# Fitting a minibinder to the loops of an AbiEii toxin

A surface made largely of loops poses a mixed chemical problem. Exposed backbone groups need hydrogen-bond partners once water is displaced, while nonpolar side chains sit beside charged ones. Here that surface belonged to a Betaproteobacteria nucleotidyl transferase, the AbiEii toxin of a type IV toxin-antitoxin system, and the binder had 72 residues.

Target sequence: MTVTLYKAQDELLDTIFPSLEKLGIPDAILAGGTALARYYLKHRVSYDLDFFVGYAFNPEKLAVELGKIGVRLEGVDAQSDGKWARQLHANAMVGEQMIKVSFIEDLYADIWPRKQFGLVVTEEIGGLYHRKLRTISGTGYGKEVQGARQTARDLFDVYVLNGQIESVEKFLAHANAHGANFPIDALCANTFSMPWIDLINEFENLVFLPPFENLSLIGDVKPALVEQALALQEIGN

Starting binder: MTLYINVEDFTFSELRKLVKYFRKNGFSAPYEKDIDGEPYFVFNNEDADGEFIDLTTIEDQQEYAKKVVKSL

No experiments underlie these structures or binding outcomes; all are computed predictions. Each step made substitutions in the current lead, initially the starting binder, and was compared with it. Target residues are always identified as such; all others are the binder's.

## 1. E32M/D34N

Once E32M/D34N was made, the predicted interaction was about as strong as before. On strand 2, E32 had touched target G140 and hydrogen-bonded to the backbone of target Y141. Methionine rested against target T139 instead, while N34 only grazed target Y141. The glutamate's hydrogen bond therefore looked dispensable. The lead was unchanged.

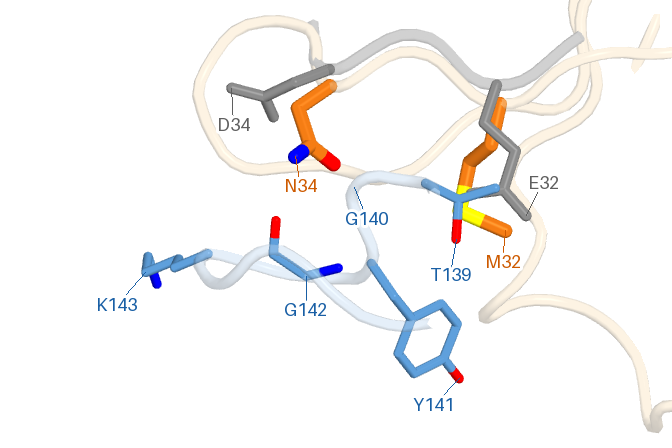
E32M/D34N beside target T139 to K143, with old side chains gray, new ones orange and target residues blue. These views use one predicted model apiece and draw its polar contacts as dashes; the discussion ignores those that don't recur across predictions.

## 2. F12Y/R23V

F12Y/R23V left the binder's predicted hold looser, and the pair was dropped. In helix 1, F12 had nestled among target W84, A85, E105 and L107, while R23 hydrogen-bonded to the backbone of target D110. The variant could not be placed reliably. Burying a hydroxyl or losing arginine's reach could each have been responsible.

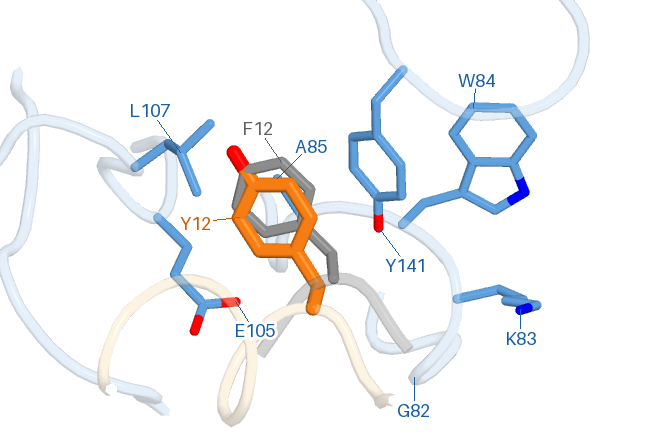
F12Y among target W84, A85, E105 and L107.

## 3. S13Y/A29T

With S13Y/A29T, affinity was expected to decrease, so neither was kept. S13 in helix 1 had hydrogen-bonded to target D81, R86 and E105. The loop residue A29 had lain against target A180, its backbone bonded to target G179 and N181. No dependable complex emerged, perhaps because larger side chains crowded these close approaches.

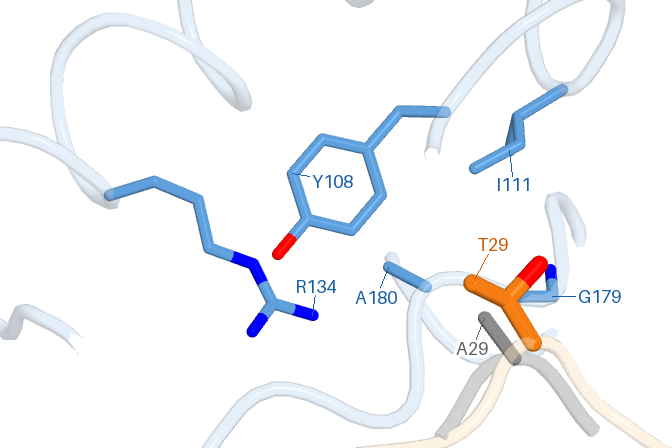
A29T near target Y108, I111, G179 and A180.

## 4. V42T/F43G

The V42T/F43G substitutions reduced predicted affinity and were discarded. On strand 3, V42 had bonded to target N181 through its backbone, which threonine could also do, and F43 had scarcely reached that residue. The variant's placement was uncertain. Replacing an aromatic ring with flexible glycine may have destabilized the strand itself.

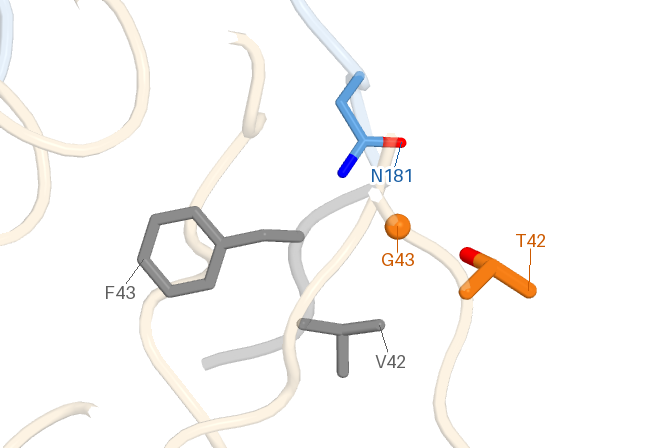
V42T/F43G laid onto the earlier design's pose, beside target N181.

## 5. F12Y/K20Y

F12Y/K20Y seemed to diminish affinity in the model, and the lead stood. K20 in helix 1 had no persistent target contact to lose, yet the binding geometry again became unclear. This second setback involving Y12 suggested that the patch around target W84 and L107 disfavors a hydroxyl, although F12Y was never tested alone.

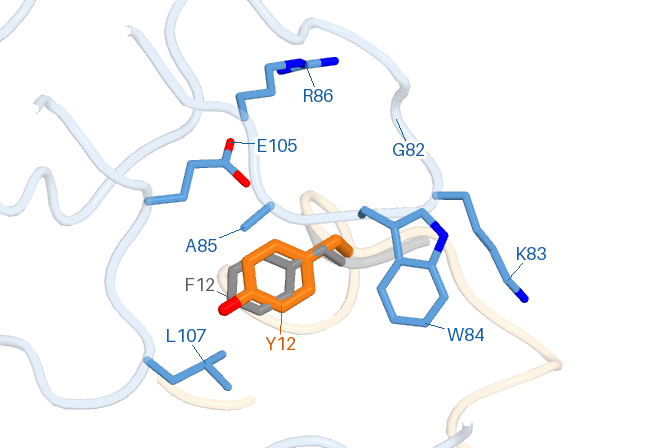
F12Y with target G82 to R86, E105 and L107.

## 6. V7K/P39S

Once V7K/P39S was made, the computed interaction was essentially preserved. The loop residue V7 had touched target Y141, and P39 on strand 3 had brushed target G142. Neither replacement kept a lasting contact, but E8 gained a salt bridge to target K83, possibly offsetting the loss. The pair was not adopted.

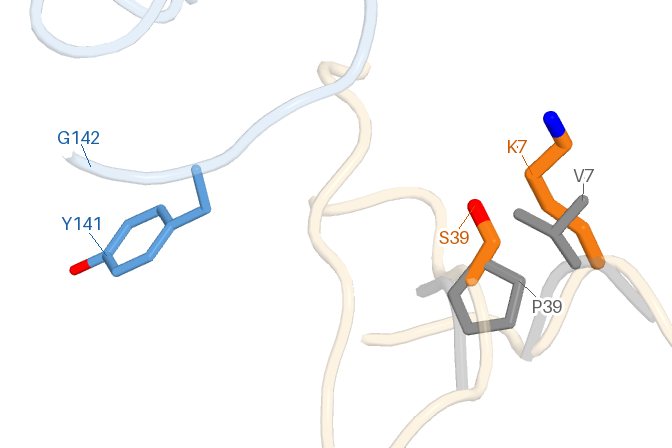
V7K/P39S near target Y141 and G142.

## 7. L15G/A29G

L15G/A29G loosened the modelled grip and was set aside. L15 in helix 1 had only skimmed target L107, whereas A29 had bonded to target G179 and N181. No trustworthy arrangement was found. Glycine retains backbone bonding groups, so a more flexible helix or loop, or lost nonpolar packing, was a plausible cause.

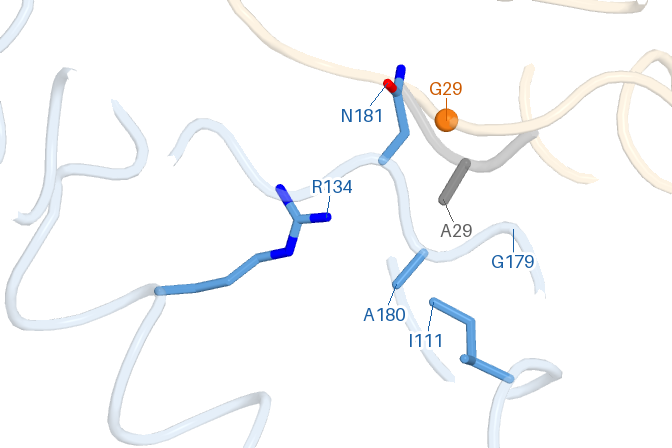
A29G laid onto the earlier design's pose, near target G179, A180 and N181.

## 8. S28L/E32P

With S28L/E32P, affinity was predicted to increase, and this variant became the current lead. In the loop, S28 had touched target G179 and hydrogen-bonded to target N181. Leucine gave up that bond but spread across target N176, G179, A180 and N181, and A29 now paired backbone to backbone with target N181. P32 met target T139 in place of glutamate's contacts. Broader nonpolar coverage, proline's rigidity or both may have helped.

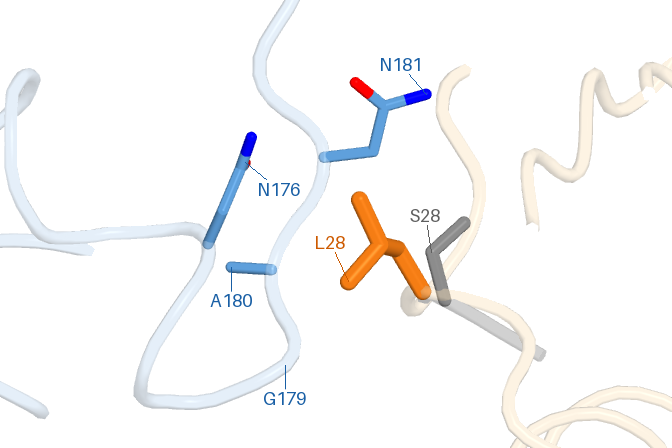
S28L against target N176, G179, A180 and N181.

## 9. F41A/N44Y

The F41A/N44Y substitutions greatly enhanced predicted affinity, and both were carried forward. On strand 3, F41 had pressed against target L107, whereas alanine touched target Y141. Y44 lost asparagine's hydrogen bond to target N181 and made only glancing contact. Elsewhere, L15 settled against target L107, E8 reached target K143, and the P30 backbone bonded to target Y108. Removing the bulky ring may have allowed closer seating, though the two contributions were not separated.

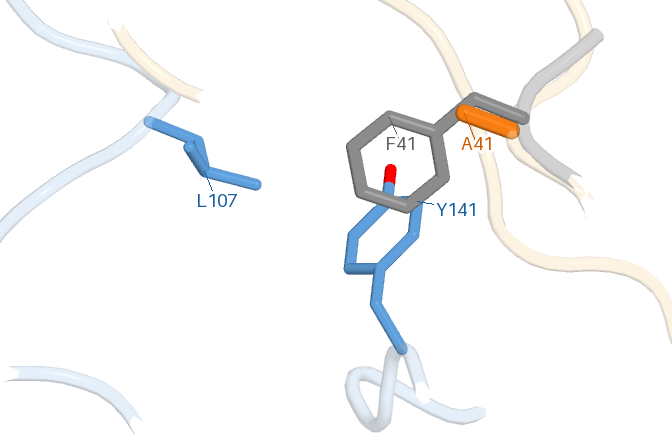
F41A between target L107 and Y141.

## 10. L28E/E38K

L28E/E38K appeared to lower computed affinity and was not retained. E28 touched the same target residues as leucine, but brought a charge with no salt-bridge partner. On strand 3, E38K removed a salt bridge to target K143 and put a like charge nearby. E8 and P39 also lost contact with that lysine, consistent with repulsion.

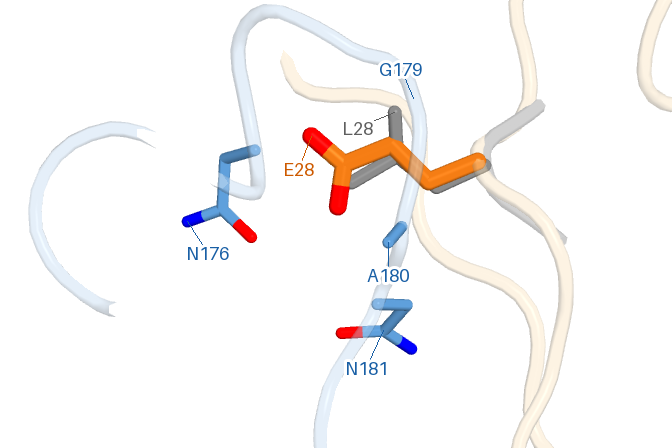
L28E beside target N176, G179, A180 and N181.

## 11. K20R/P30E

Once K20R/P30E was made, the predicted interaction was severely undermined, and the lead stayed. K20 had just brushed target G54, while the backbone of loop residue P30 had bonded to target Y108, R134 and Y141. The variant had no well-defined binding mode. As K20R was conservative, the likelier cause was losing the proline that shaped this loop.

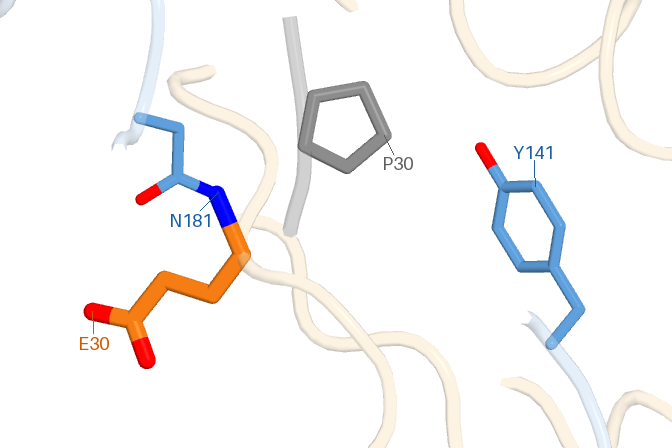
P30E near target Y141 and N181.

## 12. L28S/P39G

L28S/P39G left the modelled hold much looser, and both were rejected. Serine regained its hydrogen bond to target N181 but lost leucine's contacts with target N176 and A180, while A29 lost its backbone pairing with target N181. P39 had rested on target G142 and K143; glycine barely reached the former. Steps 8, 10 and 12 together pointed toward leucine at 28, though each included another substitution.

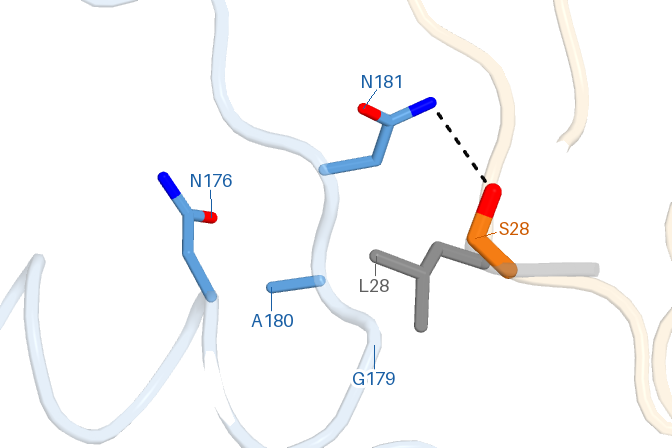
L28S facing target N176, G179, A180 and N181.

## 13. P30F/P32V

With P30F/P32V, affinity was expected to fall sharply, so the lead was kept. P30 had bonded to target Y108, R134 and Y141, and P32 had lain along target T139 to Y141. No convincing complex remained. Position 32 had earlier accommodated glutamate and methionine, so suspicion fell mainly on P30F, echoing step 11.

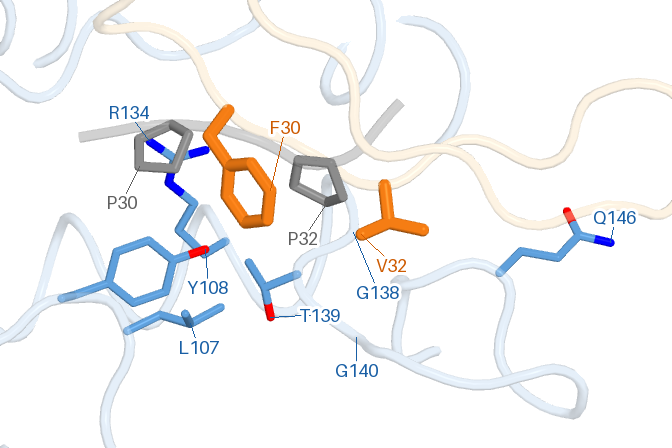
P30F/P32V near target L107, Y108, R134 and G138 to G140.

## 14. V7T/R16V

The V7T/R16V substitutions enhanced predicted affinity and gave a new lead. T7 kept valine's contact with target Y141 and added a hydrogen bond to its backbone. In helix 1, R16 had formed a salt bridge with target E105 and a hydrogen bond to the target G54 backbone; valine merely touched target E105. However, K20 took over the bond to target G54, and V19 reached target L107. A shorter side chain may have let the helix settle, although T7 could also explain the gain.

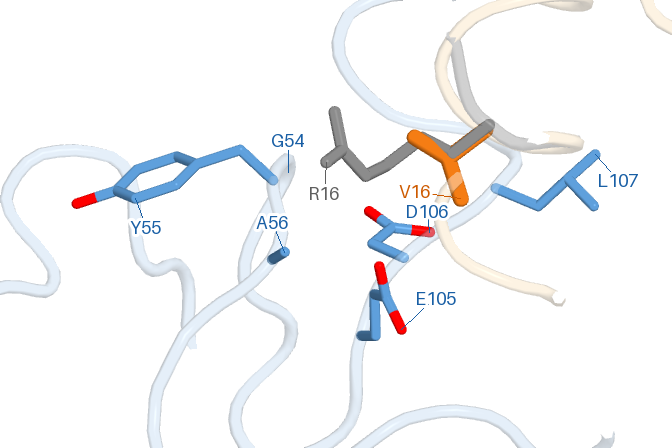
R16V near target G54, Y55, E105 and L107.

## 15. S13T/V16L

S13T/V16L seemed to weaken modelled binding and was not adopted. T13 kept serine's hydrogen bonds to target R86 and E105, while L16 extended beyond target E105 to target Y55 and L107. These contacts did not explain the decline, though added bulk on this helix face was a possibility.

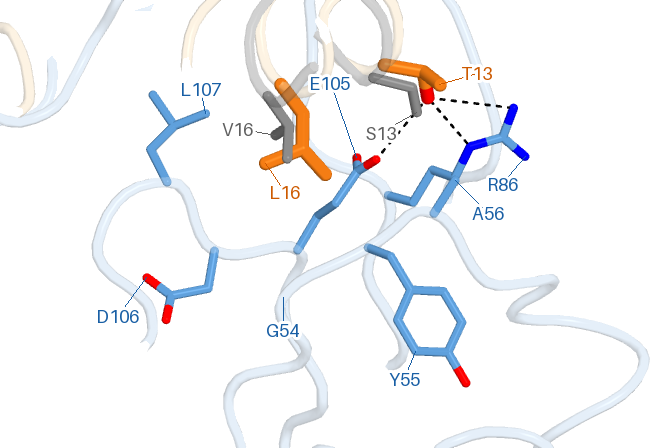
S13T/V16L near target Y55, R86, E105 and L107.

## What the target wants from a binder

The best design came from step 14 and carried V7T/R16V/S28L/E32P/F41A/N44Y. It was predicted to bind far better than the starting binder, with a confidently modelled interface.

Final binder: MTLYINTEDFTFSELVKLVKYFRKNGFLAPYPKDIDGEPYAVFYNEDADGEFIDLTTIEDQQEYAKKVVKSL

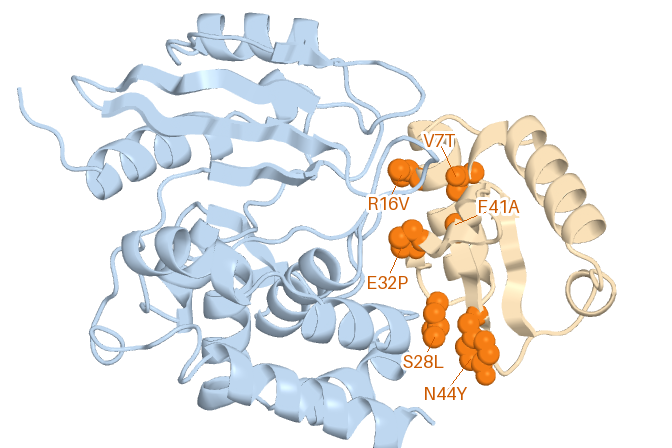
The final complex, with the target pale blue, the binder pale orange and side chains that differ from the start shown as orange spheres.

All substitutions came in pairs, so single-position preferences remain inferences. On helix 1, the predictions favor phenylalanine at 12 against target W84 and L107, a small hydroxyl at 13 for target R86 and E105, and a compact side chain at 16. Aliphatic L15 and V19 cover target L107.

In the loop, they favor leucine at 28, alanine at 29 and proline at 30, combining nonpolar coverage with backbone hydrogen bonds to target G179, N181, Y108 and R134. Around target Y141, they favor threonine at 7, proline at 32 and alanine at 41, the last tested only alongside tyrosine at 44. An acid at 38 complements target K143.

The predictions argue against tyrosine at 12, extra bulk at 13 or 16, polar residues at 28, replacing P30, a positive charge at 38, and glycine at 15, 29, 39 or 43. Overall, they favor close packing and well-placed backbone hydrogen bonds, even at the cost of some side-chain polar contacts.